Mutations of a nanobody directed at a Bacteroidales DUF4783 protein

An arginine on a strand of the target, a DUF4783 domain-containing protein from Bacteroidales, lay among the polar side chains of the starting nanobody. All structures and outcomes described here were computed, not measured, and real binding may differ.

Target sequence: MKCTLKPENMKSKIMAVTWMFLLLATVAYSQDVVQETSNAFRTGDTAKLVQVMSDKVQIILNGQQQQLAKDAAGKKLSDFFSRNKPASFSVIHQSQKGTSGYMIGQLKTQSGDFRVHCLIASNANKNKITQIRIEKL

Starting nanobody: QVQLVESGGGLVQVGGSLRLSCVVSGSTFDYYLMGWYRQAPGKRREMVADITSDGVTFYAGSVKGRFTISRDNAKKTSYLQMNNVKPEDTGVYYCRLDGRNSYWGQGTQVTVSS

Predicted starting complex, target first:
């Protein structure tokens, strides 16, 4: 009795496994930016935030918005953290839709709690933050 | 290009109700967030309510339990139902969109009278 696997069955299983790894890789890639951003907010690490920003980023603090180069955005966030020292940060919601995504978190500080929204854009397999919005609760 | 048109503002008695609407025209942009802000004279513009494209809502503490945000994605419209209004709710109410770009409406006046 000869036990043989047909080539079509082997190709189909390899393609299914490949699709599964591709799906896992894309999910992990998206979560790396969310995780890095969450860690940065938790510790007030503006250098880490600048690393994940696009070259220009919209910063919105309590309804006042500016389009800034990422280094200038970093300085503005450093000032925010100096006045609002982080105690904790937790992700409440995140979503991805095509080449864009977002995360929403709650930032607890010594001077009050804030809701944080970050808009994430994917460009050439790099996820970058294009908007950070921080609103006092 | 993209325009936001607020409506429904006006005079309302303390304890009364008012419904604001914001209609988006000009594009089929993905709007992950639609929101309402307000500004009283001499004060900062403050967030009132936000709603994500999949229906997650957030409220300022001062309006929680009294105001309800909703959206109709097919009509590209957000709504702010204002119930049990108070004098401190007086101000200009602005619609906001966040997507690939961010937009503000022109604002609509809400005045709460005793």
């Amino acid at each position: 009795m000869k036990c043989t696997l047909k080539p079509e069955n082997m190709k189909s299983k390899i393609m299914a496994v490949t699709w599964m790894f591709l799906l896992l890789a894309t999910v992990a890639y998206s979560q790396d930016v969310v995780q890095e951003t969450s860690n940065a907010f938790r510790t007030g690490d503006t250098a880490k935030l600048v690393q994940v920003m696009s070259d220009k980023v919209q910063i919105i603090l309590n309804g006042q918005q500016q389009q800034l180069a990422k280094d200038a955005a970093g300085k503005k966030l450093s000032d925010f953290f100096s006045r609002n020292k982080p105690a904790s940060f937790s992700v409440i919601h995140q979503s991805q839709k095509g080449t864009s995504g977002y995360m929403i978190g709650q930032l607890k500080t010594q001077s009050g709690d804030f809701r944080v929204h970050c808009l994430i854009a994917s460009n050439a397999n790099k996820n970058k933050i294009t908007q950070i919005r921080i609103e006092k609760l | 290009q993209v325009q936001l048109v607020e409506s429904g503002g006006g005079l309302v008695q303390v304890g009364g109700s008012l419904r604001l609407s914001c209609v988006v025209s000009g594009s089929t942009f993905d709007y992950y967030l639609m929101g309402w802000y307000r500004q009283a004279p001499g004060k900062r513009r403050e967030m009132v309510a936000d709603i994500t494209s999949d229906g997650v809502t957030f409220y300022a503490g001062s309006v929680k339990g009294r105001f309800t945000i909703s959206r109709d994605n097919a009509k590209k419209t957000s709504y702010l139902q204002m119930n049990n209004v108070k004098p401190e709710d007086t101000g200009v109410y602005y619609c906001r969109l966040d997507g690939r770009n961010s937009y503000w409406g022109q604002g609509t006046q809400v005045t709460v009278s005793s």

Residues are numbered sequentially along each chain, without an antibody numbering scheme. The arginine, Arg133, met the binder's Tyr37, Asp50 and Asp98, while CDR2 lay over the target's His93, Tyr102 and Ile104. Each variant was compared with the parent sequence, meaning the best design up to that point.

1. Glutamate was put in place of the binder's Asp30, a CDR1 residue with no persistent target contact. Predicted binding was essentially unchanged, and the parent was kept. Glutamate also found no partner, and a few contacts lost elsewhere had no apparent cost.

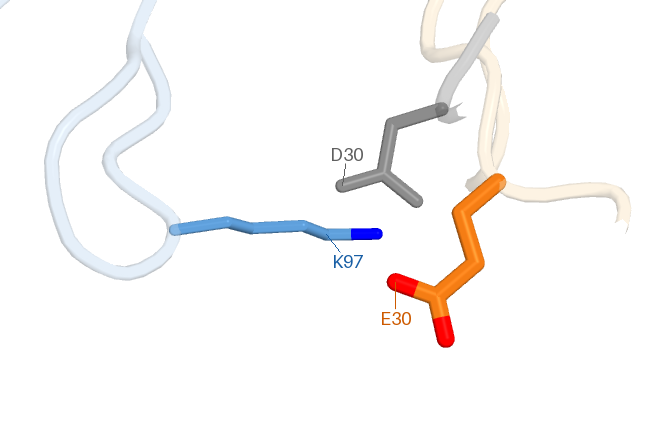
Glutamate in place of Asp30 near the target's Lys97, with the old side chain gray, the new one orange and target residues blue. These views use one predicted model apiece and draw its polar contacts as dashes; some don't hold up in repeat predictions, and the text doesn't count them.

2. Leucine was put in place of Thr52, which rested against the target's Tyr102 from CDR2. Relative to the parent sequence, this strengthened the modelled association, and the variant became the new parent. Leucine reached the target's His93 and Ile104 as well as Tyr102, suggesting that a larger nonpolar side chain filled this patch better. Elsewhere, the binder's Asp98 lost its salt bridge to Arg133.

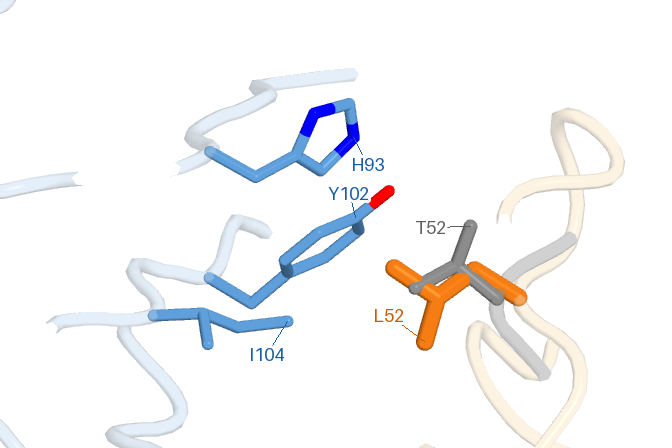
Leucine in place of Thr52, with the target's His93, Tyr102 and Ile104.

3. The next variant carried methionine in place of Leu33, a CDR1 residue that only grazed the target's His117 and Arg133. There was reason to expect much weaker binding, and the mutation was dropped. No reliable complex was obtained. The slight original contacts did not explain so large a loss, although leucine may have supported neighbouring binder side chains.

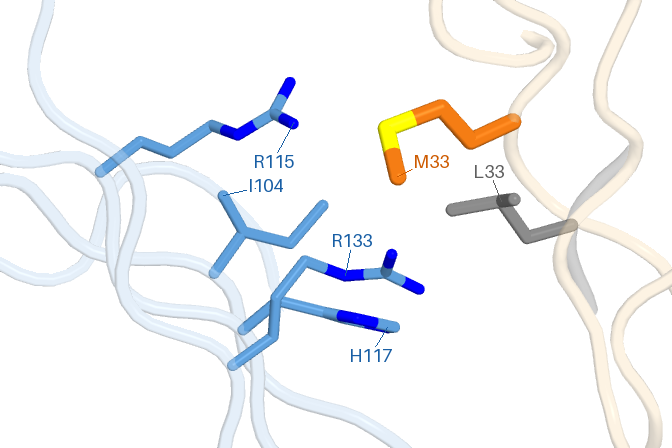
Methionine in place of Leu33, with the target's Ile104, Arg115, His117 and Arg133.

4. Glutamine in place of Phe58 altered a CDR2 residue that lay against the target's Ile92, Ile104 and Arg115. Predicted binding was severely impaired, and the parent stood. The variant could not be placed on the target with confidence. A polar amide was probably a poor substitute for a ring covering isoleucines and the flank of an arginine.

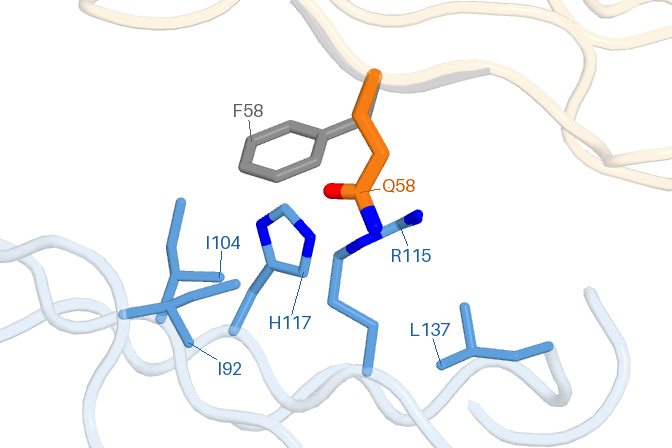
Glutamine in place of Phe58, laid onto the parent's pose, with the target's Ile92, Ile104, Arg115 and His117.

5. Isoleucine was put in place of Val56, a CDR2 residue in marginal contact with the target's His93. The modelled association was about that of the parent, which was retained. Isoleucine sat more fully against the histidine, but one extra carbon apparently added little.

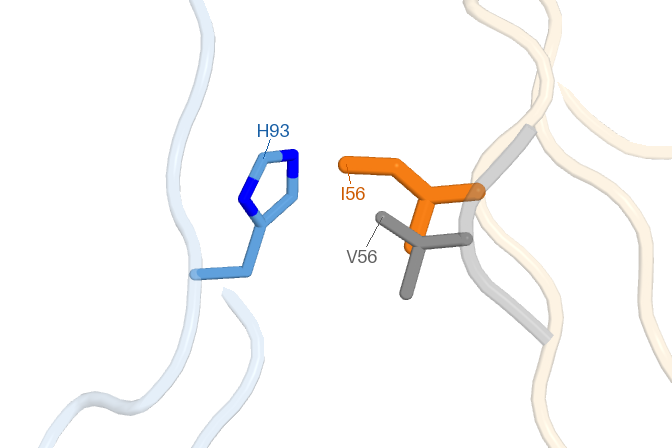
Isoleucine in place of Val56, with the target's His93.

6. Glutamine was put in place of Asp50, the CDR2 residue that formed a salt bridge with the target's Arg133. Binding was expected to be weaker, so aspartate stayed. The variant had no dependable pose. Glutamine can form hydrogen bonds but lacks a negative charge, which was probably what this position needed opposite the arginine.

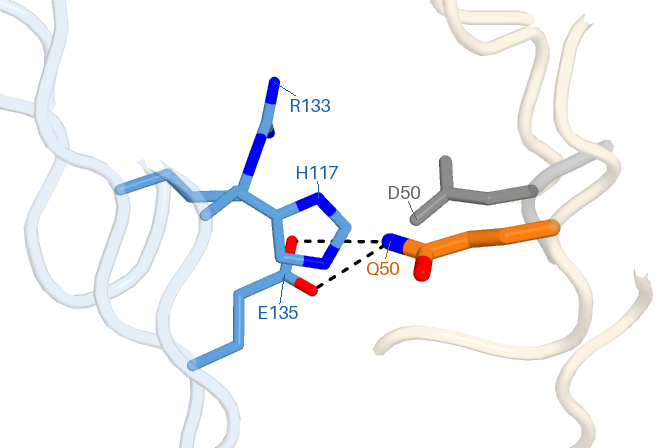
Glutamine in place of Asp50, with the target's His117, Arg133 and Glu135.

7. Threonine in place of Arg96 shortened a CDR3 side chain that hydrogen-bonded to the target's Gln65 but also lay near the like charge of Arg133. In the prediction, binding was greatly impaired, and the mutation was discarded. No convincing arrangement of the complex emerged. The arginine's reach and hydrogen bonding may have outweighed any repulsion.

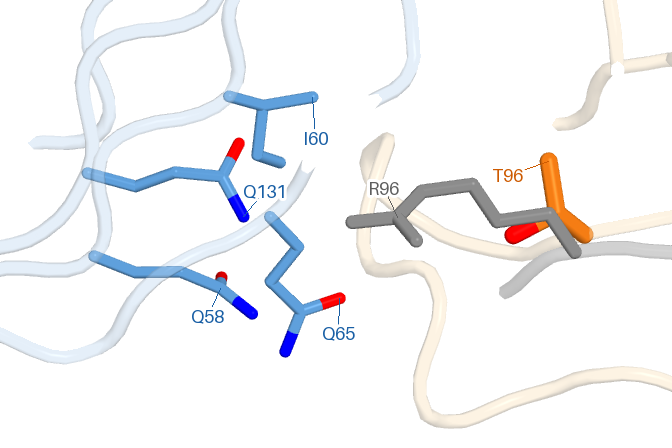
Threonine in place of Arg96, with the target's Gln58, Ile60, Gln65 and Gln131.

8. Tryptophan was put in place of Tyr32, which pressed against the target's Tyr102 and Leu119 from CDR1. This did not appreciably alter the computed association, and the parent was kept. The larger ring left Leu119 and spread over the target's Ser95, Lys97, Ser100, Gly101 and Tyr102, so broader contact alone was apparently no advantage.

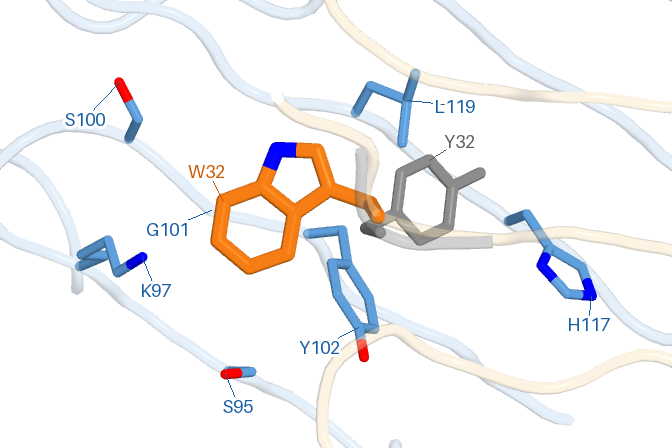
Tryptophan in place of Tyr32, with target residues including Ser95, Lys97, Tyr102 and Leu119.

9. Leucine in place of Asp54 changed the CDR2 residue that hydrogen-bonded to the target's His93. There was reason to expect weaker binding, and the variant was set aside. Leucine made no lasting contact and the nanobody shifted, its Tyr37 losing a hydrogen bond to Arg133 while its Arg96 paired with the target's Glu135. The bond to His93 may have helped hold the original orientation.

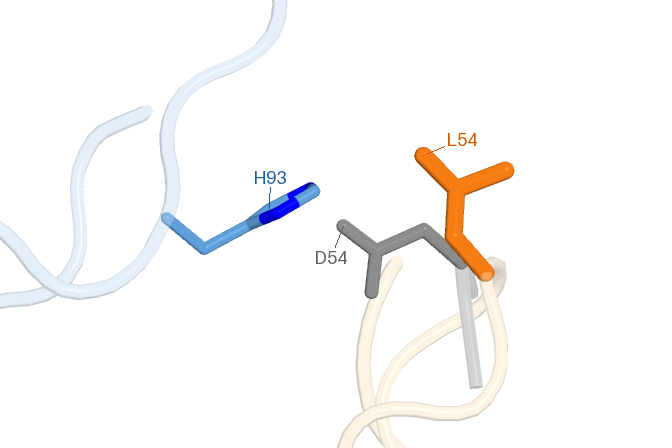
Leucine in place of Asp54, with the target's His93 and the old binder laid onto the new pose.

10. Phenylalanine in place of Tyr32 removed the hydroxyl from the binder ring that touched the target's Tyr102 and Leu119. Predicted binding was about the same, and the parent remained. The ring now lay on the target's Lys97, Ser100, Gly101 and Tyr102, and the hydroxyl appeared dispensable.

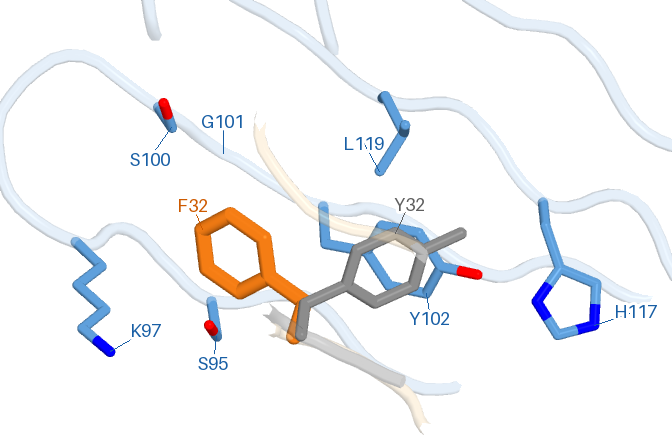
Phenylalanine in place of Tyr32, with target residues including Lys97, Ser100, Gly101 and Tyr102.

11. Alanine was put in place of the binder's Ser102, which hydrogen-bonded from CDR3 to the target's Gln58 and Gln131. The mutation weakened the modelled association and was not kept. Alanine only brushed Arg133, and in a shifted pose the binder's Tyr37 and Asp50 lost their bonds to that arginine. The serine hydroxyl probably helped to position this side of the interface.

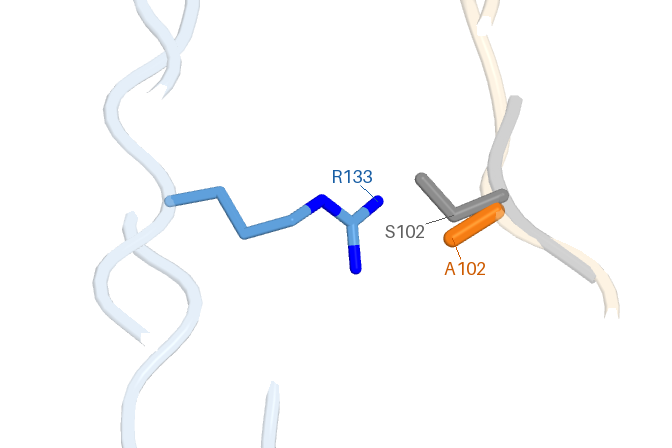
Alanine in place of Ser102, with the target's Arg133 and the old binder laid onto the new pose.

12. Leucine was put in place of Ser53, a CDR2 residue that scarcely reached the target's Tyr102. Binding was expected to be neither stronger nor weaker, leaving the parent as it was. Leucine made no consistent contact, so its nonpolar bulk seemingly had nothing to cover. The binder's Asp98 regained its salt bridge to Arg133 without evident benefit.

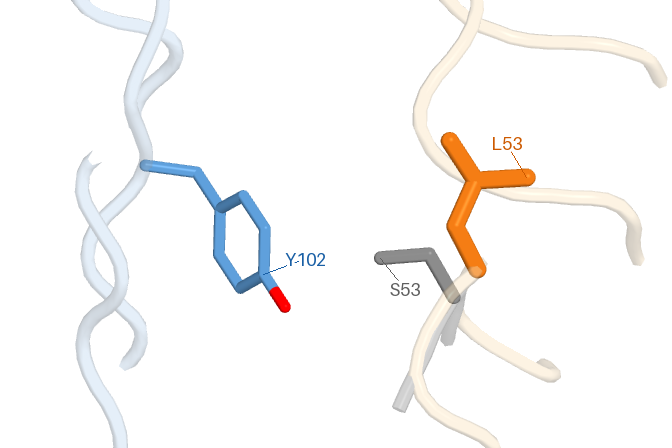
Leucine in place of Ser53, with the target's Tyr102.

13. Aspartate in place of Ser53 brought a charge to the same position at the edge of the target's Tyr102. Predicted binding was improved, and this variant, which retained Leu52, became the parent. The carboxylate formed a salt bridge with the target's Lys97 and a hydrogen bond with Tyr102. These partners, unavailable to leucine, probably accounted for the gain.

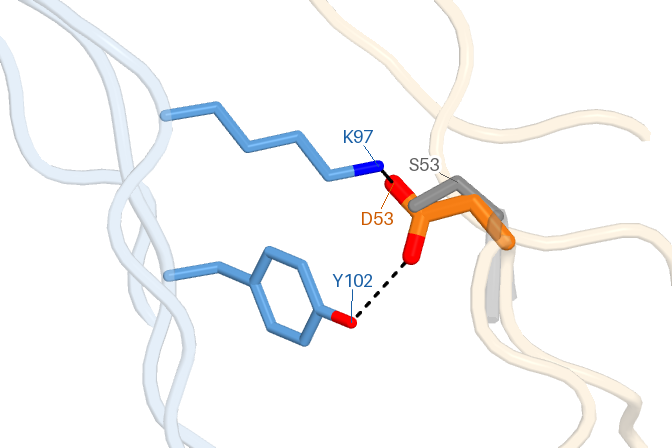
Aspartate in place of Ser53, with the target's Lys97 and Tyr102.

14. Tryptophan in place of Phe58 enlarged the binder ring lying on the target's Ile92, Ile104 and Arg115. Relative to the parent, the computed association was weakened, and phenylalanine was retained. Tryptophan touched the same residues, so the contacts did not explain the loss. Together with the glutamine variant, it suggested that both size and nonpolar character mattered.

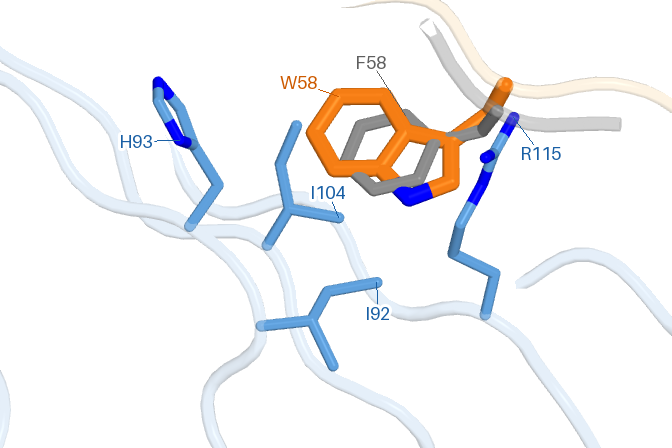
Tryptophan in place of Phe58, with the target's Ile92, His93, Ile104 and Arg115.

15. Glutamate in place of Arg96 reversed the binder's charge beside the target's Arg133. There was reason to expect far weaker binding, and the mutation was rejected. As with threonine, no trustworthy pose was found. Since both neutral and acidic replacements fared badly, arginine probably made a specific contribution, whether to the target's glutamines or to the shape of CDR3.

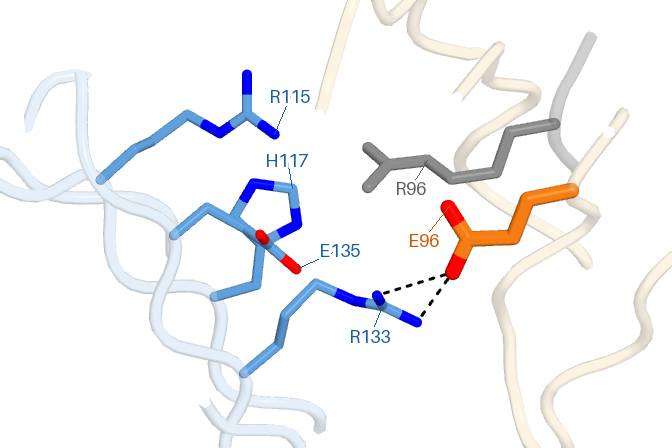
Glutamate in place of Arg96, with the target's Arg115, His117, Arg133 and Glu135.

16. Leucine was put in place of Tyr32, which in this parent touched the target's Tyr102 and Leu119 and hydrogen-bonded to His117. Predicted binding was greatly improved, and the variant became the parent. Leucine settled against the target's Lys97, Ser100, Gly101 and Tyr102. The binder's Arg44 gained contacts with the target's Asn62 backbone and Gln64, while its Arg96 left Arg133 and bonded to Gln58. Phenylalanine and tryptophan had reached the same patch without benefit, so the smaller side chain may have let the whole nanobody seat better. Those rings, however, were tested before Asp53 was present.

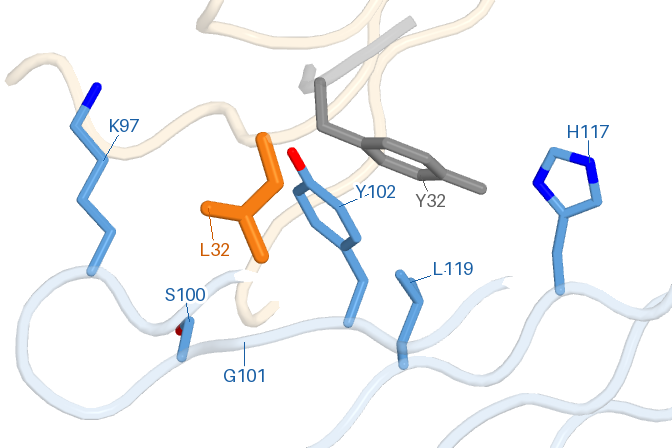
Leucine in place of Tyr32, with target residues including Lys97, Ser100, Gly101 and Tyr102.

17. Phenylalanine was put in place of Leu52, which nestled among the target's His93, Tyr102 and Ile104. This sharply weakened the modelled association, and leucine was kept. The ring exchanged His93 for His117. The binder's Asp53 lost its hydrogen bond to Tyr102, although Asp54 gained one, and its Arg100 lost bonds to the target backbone at Thr99 and Ser122. The patch seemed to have room for more than threonine but not for a ring.

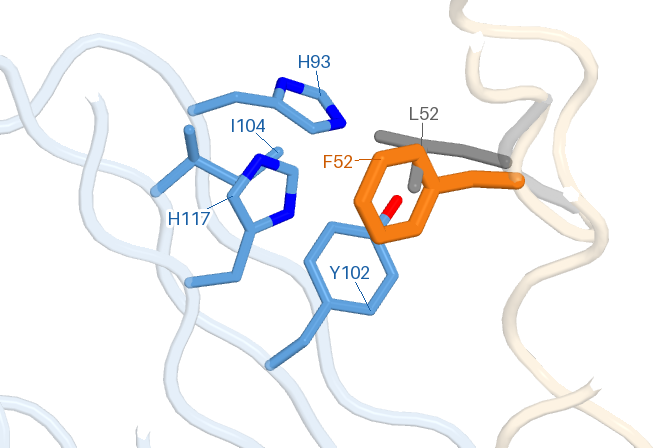
Phenylalanine in place of Leu52, with the target's His93, Tyr102, Ile104 and His117.

18. Leucine was put in place of Asp30, which still had no regular contact with the target. Binding was expected to be about the same, and the parent was retained. Like glutamate, leucine engaged nothing, consistent with a position outside the interface.

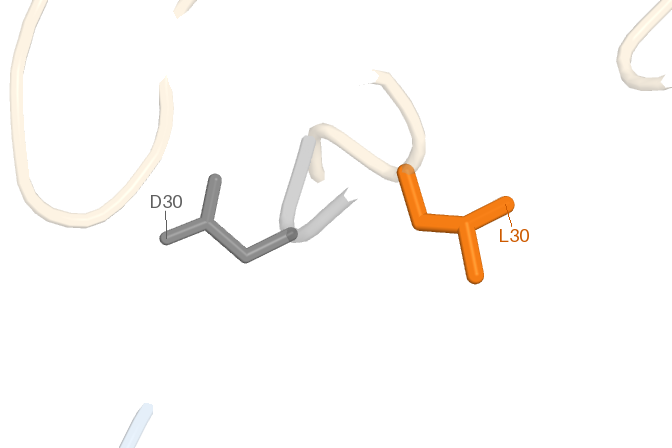
Leucine in place of Asp30, with the old binder laid onto the new pose and no target residue close enough to be drawn.

The best design was therefore variant 16, with leucine in place of Tyr32, leucine in place of Thr52 and aspartate in place of Ser53. Its interface was modelled with confidence, and its predicted binding far exceeded that of the starting nanobody.

Final sequence: QVQLVESGGGLVQVGGSLRLSCVVSGSTFDYLLMGWYRQAPGKRREMVADILDDGVTFYAGSVKGRFTISRDNAKKTSYLQMNNVKPEDTGVYYCRLDGRNSYWGQGTQVTVSS

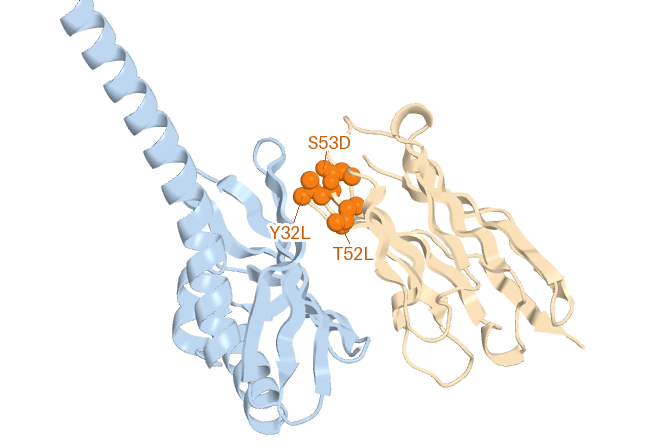
The final complex, with the target pale blue, the binder pale orange and the side chains that differ from the start as orange spheres.

Against this target, the predictions favored nonpolar side chains of closely matched size: leucine at binder positions 32 and 52, both against the target's Tyr102, and phenylalanine at 58, over Ile104 and Arg115. They also favored aspartates with defined partners, at 50 for the target's Arg133, at 53 for Lys97 and Tyr102, and at 54 for His93. In CDR3 they favored Arg96 and Ser102, which finally hydrogen-bonded to the target's Gln58 and Gln65, and to Gln131, respectively. The binder's Tyr37, Arg44, Met47, Asp98 and Arg100 also made contacts but were never varied.

The predictions disfavored phenylalanine at 52, tryptophan or glutamine at 58, methionine in place of Leu33, and loss of the polar groups at 50, 54, 96 or 102, even where a nearby like charge made replacement look attractive. The mutations tried at 30 and 56 made little difference.